# Side-chain choices in a minibinder for a Serratia DUF1496 protein

The target was a DUF1496 domain-containing protein from Serratia, and the sequence used may represent one domain of it. Its site combined strands bearing charged and hydrophobic side chains with neighbouring loops and a short helical stretch.

Target sequence: MKATVLCITPSEEAVGYLTAGKQYDIESTCSDGKCVRVIDDQGDEISIFVDQSSYGKFRELPKL

Starting minibinder, 93 residues: NPLSAKQRRRLRRRARRLMTGGERETMRLLRRYPGFSPLLRFLFRLAEEFFLRAKYLARKADAGEDVDQSIRNALRFAVYFVLTLRLIKRIAQ

A model of the two together, with the target as the first chain:
């Protein structure tokens, strides 16, 4: 239904905020499309640069 | 040097204010500018790392783990976060 970002592996500091294997709905994107905003596991809205992030490794999954 | 209870509360509050204000500024910057140079993207990634480290250390302090060190370092990274955002804003303008 919605485009999502898959958390492949959270970084050590991101454990507890992001979960490996979990898909996060994309709430919004920045204007160039390379940064997505998601709701983390604690309910906070965060910005993730999908191609390279300090939160860990991610992959954008297409809409169905 | 142990922190007093008053110092712990003051530093924790200051770090939280910097993180909250910086996240609002992050959202404004990401929406205002239509695209980013490689330099600006690098700086946003650096800001993201500083924010994440501050958030992690604040949680560690709340859990009672290395409280004084965690609070001091959370504040340090919260300051780095805001300073990086100020640099981004200056370059983007």
């Amino acid at each position: 239904m919605k485009a999502t970002v898959l958390c492949i592996t959270p970084s050590e500091e991101a454990v507890g905020y992001l979960t490996a294997g979990k898909q996060y709905d994309i709430e919004s994107t920045c204007s160039d499309g390379k940064c997505v905003r998601v709701i983390d596991d604690q309910g906070d809205e965060i910005s993730i640069f999908v191609d390279q992030s300090s939160y860990g490794k991610f992959r954008e999954l297409p809409k169905l | 040097n142990p922190l007093s209870a008053k110092q712990r509360r003051r530093l924790r509050r200051r770090a939280r204010r910097l993180m909250t204000g910086g996240e609002r500024e992050t959202m404004r910057l990401l929406r205002r500018y239509p695209g980013f140079s490689p330099l600006l993207r690098f700086l946003f990634r650096l800001a993201e790392e500083f924010f994440l480290r501050a958030k992690y250390l604040a949680r560690k302090a709340d859990a009672g783990e290395d409280v004084d060190q965690s609070i001091r370092n959370a504040l340090r990274f919260a300051v780095y976060f805001v300073l990086t955002l100020r640099l981004i804003k200056r370059i983007a303008q």

Nothing was tested at the bench: all structures and effects on binding were computed. Each variant carried one mutation and was compared with the incumbent, the best design up to that point.

## 1. Glu48Pro

Glu48Pro, in the binder's second helix, gave a predicted loss. Neither the start nor the variant could be placed reliably on the target, so contacts offered no explanation. Proline lacks a backbone amide hydrogen and may have disturbed the helix.

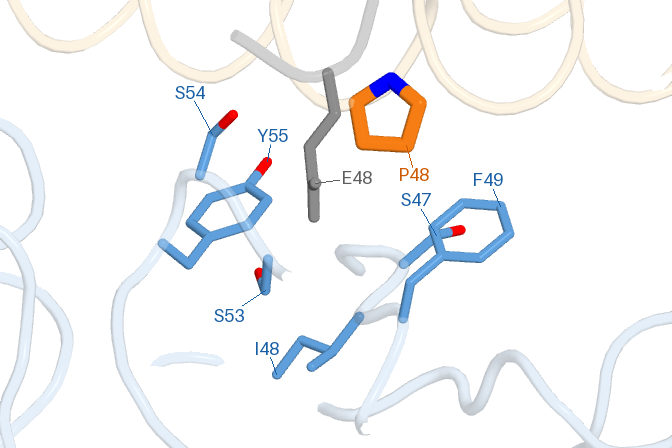
Glu48Pro near target Ser47, Ser53 and Tyr55, with the old side chain in gray, the new one in orange and target residues in blue. Dashes in these pictures mark polar contacts in a single prediction; the text follows the consensus of the predictions, so the two can differ.

## 2. Glu48Met

Glu48Met also ranked lower than the start. Methionine suits helices, so the removal of a polar group was a likelier cause than backbone strain, although no dependable pose was available to support this.

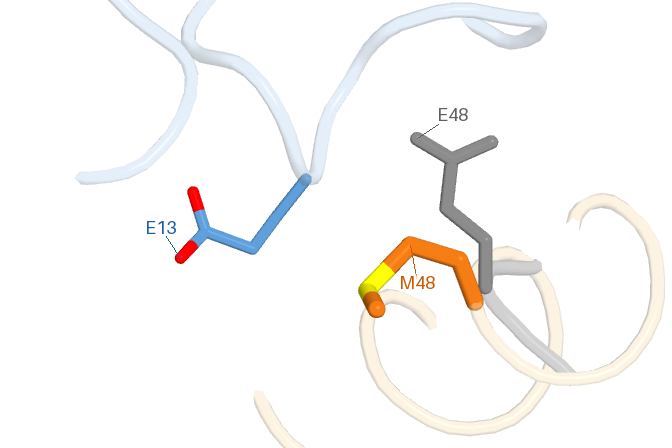
Glu48Met with target Glu13, the old binder superimposed on the new pose.

## 3. Leu52Phe

With Leu52Phe, one turn further along the second helix, the design was predicted to bind worse. The side chain stayed hydrophobic but became larger and aromatic. It may have fitted less easily, but the docking was uncertain both before and after.

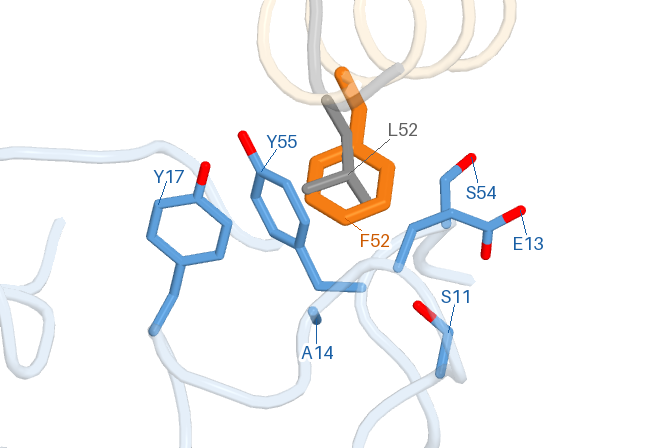
Leu52Phe among target Glu13, Ala14, Ser54 and Tyr55.

## 4. Glu48Gln

Glu48Gln left the prediction essentially unchanged, and the start remained the incumbent. Glutamine keeps the approximate shape of glutamate and can form hydrogen bonds, but is neutral. Although the binding mode was still unresolved, this hinted that polarity mattered more than charge here.

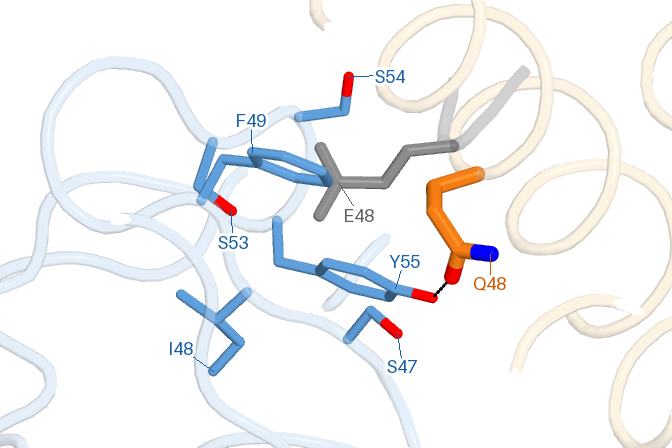
Glu48Gln beside target Ser47, Ser53 and Tyr55.

## 5. Arg59Leu

Arg59Leu, late in the second helix, came out behind in the prediction. A long, positive side chain gave way to a shorter, hydrophobic one. Without a trustworthy pose for either design, the loss could not be traced to a contact.

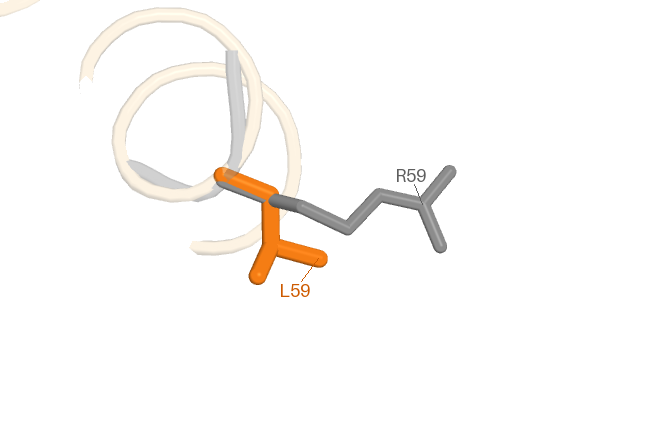
Arg59Leu, with the old binder superimposed on the new pose and no target residue near enough to draw.

## 6. Leu30Phe

In the first helix, Leu30Phe was expected to make a weaker binder. The ring might have crowded its surroundings, but neither complex was defined well enough to tell.

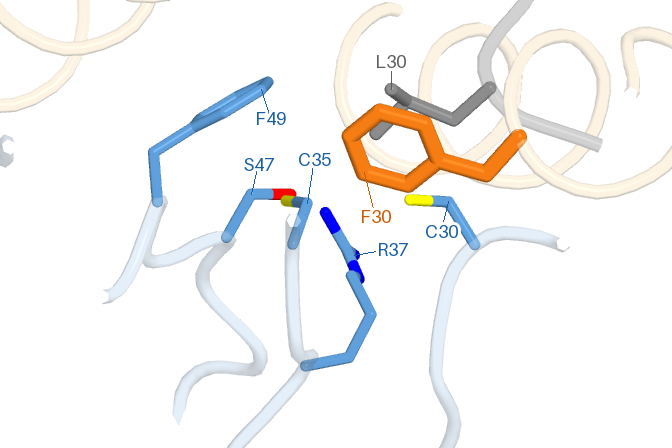
Leu30Phe near target Cys30, Cys35, Arg37 and Phe49.

## 7. Arg45Gln

Arg45Gln, in the second helix, brought a predicted gain and became the incumbent. Unlike the start, this variant had a well-defined position on the target. Binder Gln45 lay against target Phe49 and hydrogen-bonded to the backbone of target Gln52.

A shorter, neutral amide plausibly suited a spot where an aromatic ring adjoined accessible backbone. What the arginine had done there was unknown, so this remained an inference.

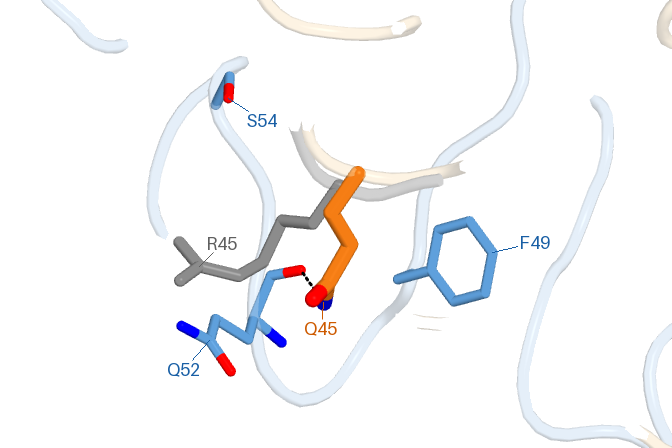
Arg45Gln with target Phe49, Gln52 and Ser54.

## 8. Glu48Ile

Made on the new incumbent, Glu48Ile caused a large predicted loss. Binder Glu48 had hydrogen-bonded to target Ser53 and rested against target Tyr55; with isoleucine, the binder no longer docked convincingly.

Proline, methionine and isoleucine had all fallen behind at this position, whereas glutamine had held level. Although the backgrounds differed, the series suggested a need for a polar, hydrogen-bonding side chain.

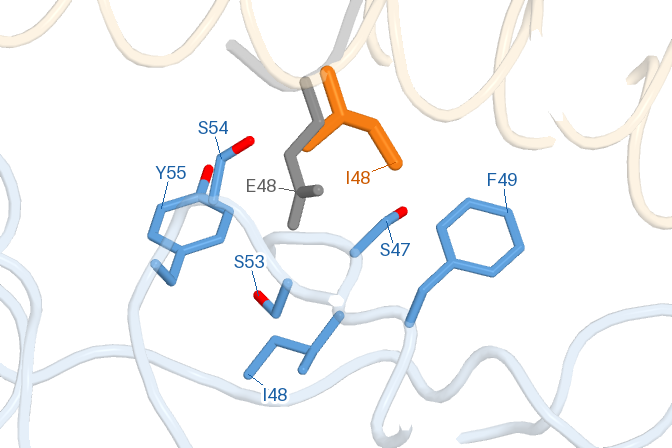
Glu48Ile near target Ser47, Ser53 and Tyr55.

## 9. Tyr56Lys

The Tyr56Lys variant ranked lower. In the incumbent, this second-helix tyrosine had leaned on target Glu13, while the variant's placement was uncertain. Lysine might seem a natural partner for glutamate, but the broad packing surface of the ring was apparently worth more than a possible charge pair.

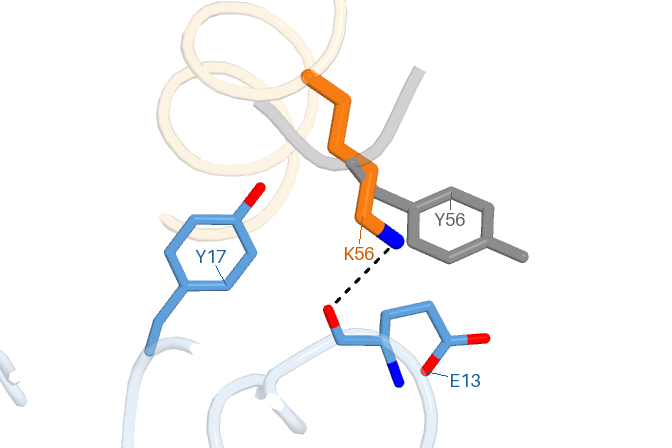
Tyr56Lys with target Glu13 and Tyr17.

## 10. Phe51Met

Phe51Met, also in the second helix, was predicted to bind worse. Binder Phe51 had only grazed target Ile46 and Tyr55, yet its replacement left no reliable pose. Such light contacts explained little; the ring may also have supported the binder's own fold.

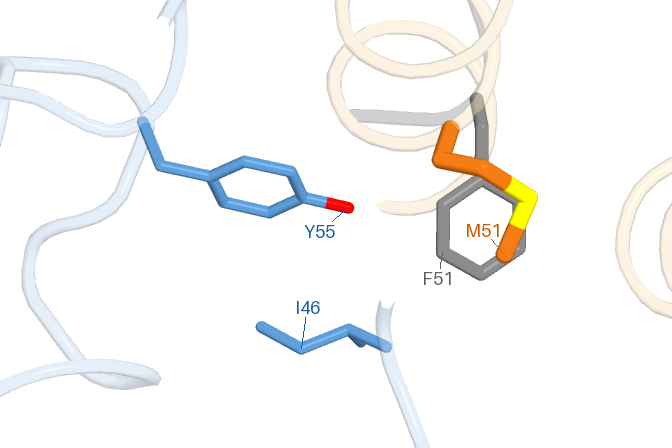
Phe51Met beside target Ile46 and Tyr55.

## 11. Leu52Glu

Leu52Glu came out far behind in the prediction. Binder Leu52 had nestled among target Glu13, Ala14, Ser54 and Tyr55, and the glutamate variant could not be positioned with confidence.

A carboxylate there would probably have had to shed water while approaching the like charge of target Glu13. Together with the earlier loss for phenylalanine, this pointed to a preference for a hydrophobic side chain of moderate size.

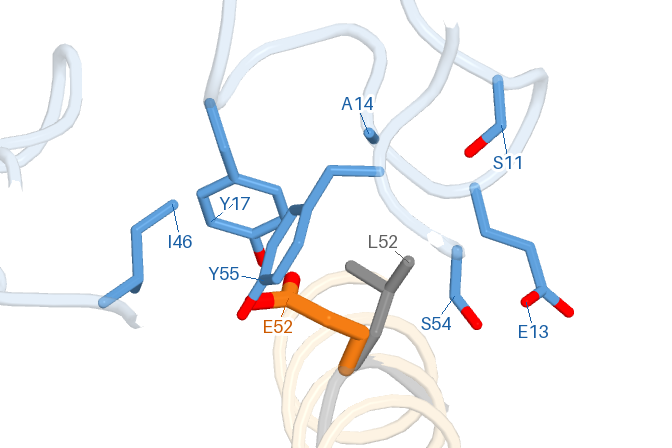
Leu52Glu overlaid on the earlier design's pose, among target Glu13, Ala14, Ser54 and Tyr55.

## 12. Arg53Phe

Arg53Phe, in the second helix, ranked about level with the incumbent and was not carried forward. Binder Arg53 had packed against target Glu13 and formed a salt bridge with it, whereas phenylalanine found no lasting partner.

The pose also shifted. Binder Met27 gained packing with target Cys35 and Phe49, as did binder Phe44 with target Cys35. Meanwhile, binder Leu30 left target Cys30, binder Phe36 left target Ser31, and binder Pro34 lost its backbone hydrogen bond to target Asp32. These changes may have offset each other, so the tie did not show that the salt bridge was worthless.

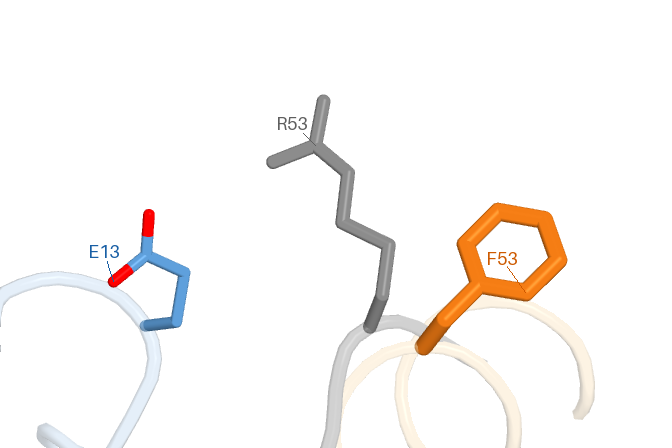
Arg53Phe with target Glu13.

## 13. Lys55Val

A large predicted loss followed from Lys55Val. From the second helix, binder Lys55 had formed salt bridges with target Asp40 and Asp44, and had engaged target Tyr17 through packing and a hydrogen bond involving backbone. The variant had no settled binding mode. Short, uncharged valine could presumably neither reach nor complement the acidic patch, and it is also less favorable in helices.

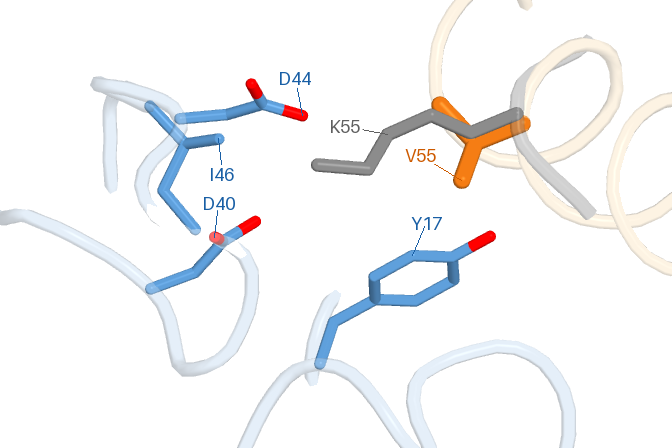
Lys55Val overlaid on the earlier design's pose, with target Tyr17, Asp40, Asp44 and Ile46.

## 14. Met27Arg

Met27Arg, in the first helix, was predicted to bind far better and joined Gln45 in the incumbent. Methionine had merely brushed target Arg37 and Glu45. Arginine made a salt bridge with that glutamate, despite sitting near the like charge of target Arg37.

Elsewhere, binder Glu23 came to rest on target Glu45, binder Leu30 met target Arg37, and binder Glu48 hydrogen-bonded to the backbone of target Ser47. The backbone bond between binder Pro34 and target Asp32 was lost. The gain probably reflected both the new polar anchor and the closer fit around it.

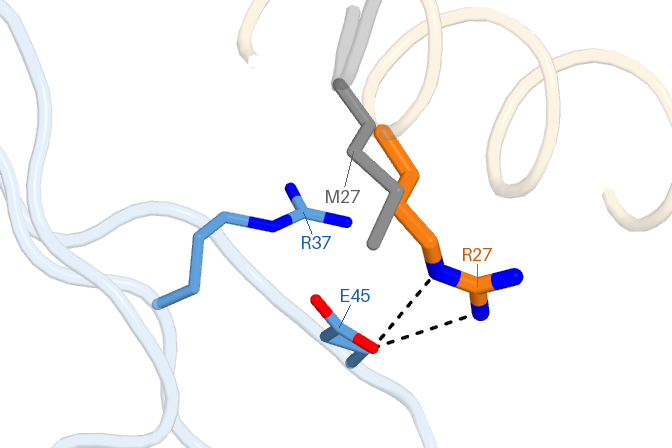
Met27Arg with target Arg37 and Glu45.

## 15. Glu49Leu

With Glu49Leu in the second helix, the design was expected to be a much weaker binder. Binder Glu49 had packed against target Ser54, which leucine scarcely reached. The packing of binder Glu23 on target Glu45 also disappeared, along with the bond from binder Glu48 to the backbone of target Ser47. The local change seemed too small for so large a loss, suggesting an effect spread across the interface.

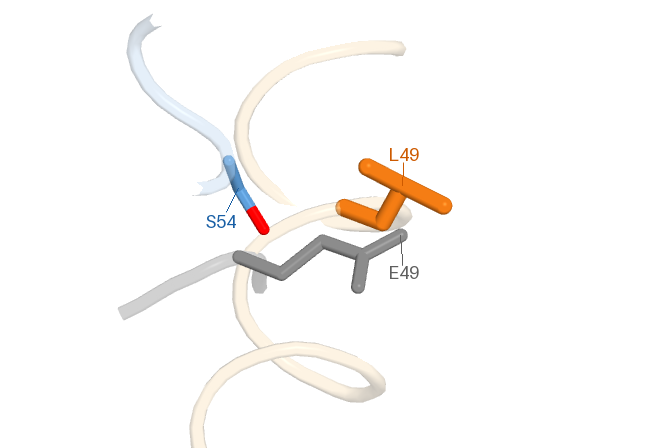
Glu49Leu beside target Ser54.

## 16. Glu23Ser

Glu23Ser, in the first helix, came out ahead in the prediction and was kept. Binder Glu23 had touched target Glu45 and hydrogen-bonded to its backbone, but had also held a negative charge near target Asp44. Serine preserved that hydrogen bond and added hydrogen bonding to target Arg37, partly through backbone.

Binder Arg16 also gained a salt bridge with target Asp44, binder Thr26 settled against target Arg37, and binder Arg27 no longer crowded that positive residue. A small, neutral side chain seemed to relieve repulsion while keeping useful polar contacts.

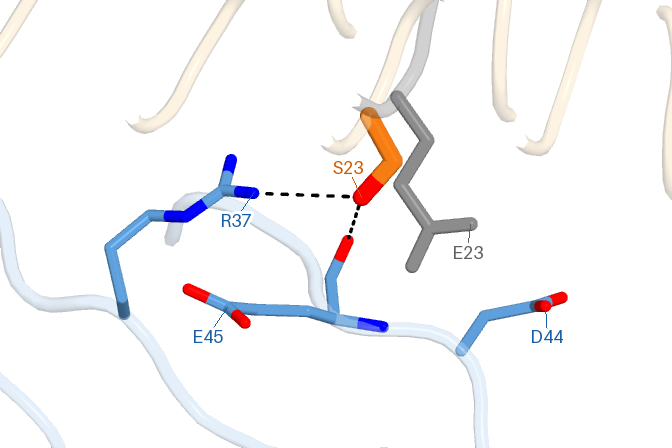
Glu23Ser among target Arg37, Asp44 and Glu45.

## 17. Gly35Leu

Gly35Leu, in the loop between the first and second helices, ranked far lower. Binder Gly35 had made only glancing contact with target Ser31, and the variant lost a dependable pose. That contact hardly accounted for the result. Glycine permits backbone angles that are costly for leucine, so the mutation may have distorted the loop or added bulk where there was no room.

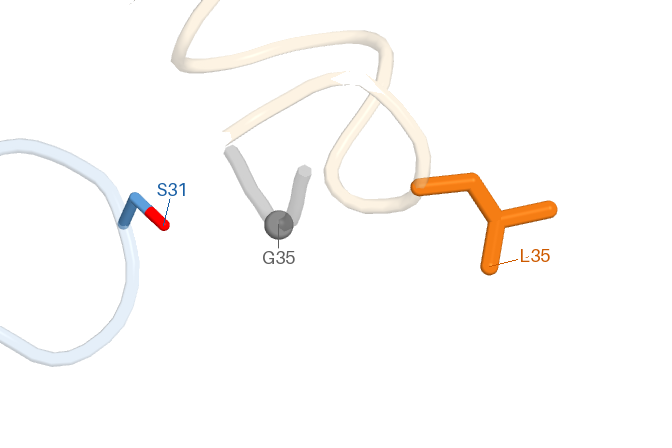
Gly35Leu overlaid on the earlier design's pose, next to target Ser31.

## 18. Arg27His

Arg27His made no clear difference to predicted binding, so the incumbent kept its arginine. The salt bridge to target Glu45 became a hydrogen bond, and binder Arg59 gained packing against target Gly16. With histidine matching arginine and methionine well behind it, a polar link to this glutamate appeared more important than a full positive charge.

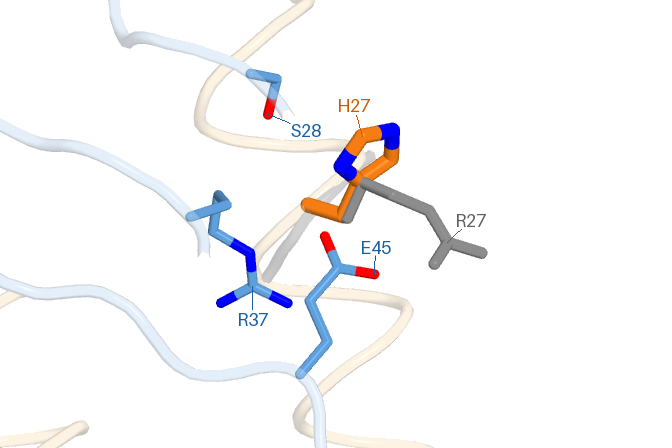
Arg27His with target Ser28, Arg37 and Glu45.

## The best design and what the target favored

The best design carried Arg45Gln, Met27Arg and Glu23Ser. It was predicted to bind far better than the start, with a confidently modelled interface.

Final sequence: NPLSAKQRRRLRRRARRLMTGGSRETRRLLRRYPGFSPLLRFLFQLAEEFFLRAKYLARKADAGEDVDQSIRNALRFAVYFVLTLRLIKRIAQ

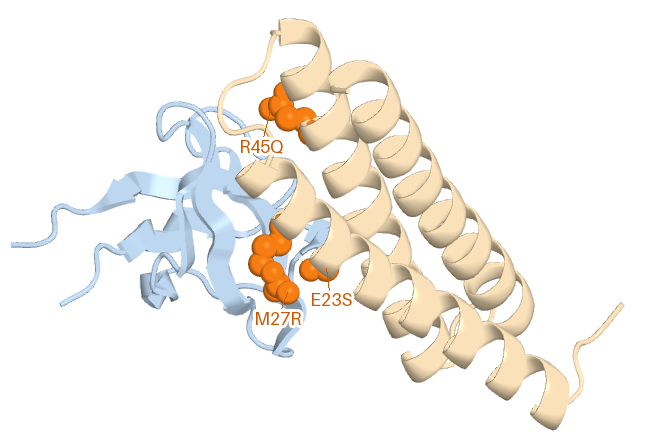
The whole final complex, with the target in pale blue, the binder in pale orange and the side chains introduced by Glu23Ser, Met27Arg and Arg45Gln as orange spheres.

The binder's second helix carried most of the interface. There the predictions favored a neutral amide at position 45 against target Phe49, a medium-sized aliphatic residue at 52 by target Ala14 and Tyr55, and a long, positive side chain at 55 for target Asp40 and Asp44. Position 48 did best with a hydrogen-bonding group, which in the final model reached target Ser47 and Tyr55. Glutamate at binder position 49 and aromatic rings at 51 and 56 were also preferred, though each was compared with only one alternative.

On the first helix, the predictions favored a small, neutral, polar residue at 23 and a polar partner for target Glu45 at 27, either arginine or histidine. They disfavored glutamate at binder positions 23 and 52, nonpolar replacements at 48, 49 and 55, and leucine in place of the loop glycine at 35. Phenylalanine at 30 or 52 and leucine at 59 also looked best avoided, although that evidence came from designs whose placement on the target was uncertain.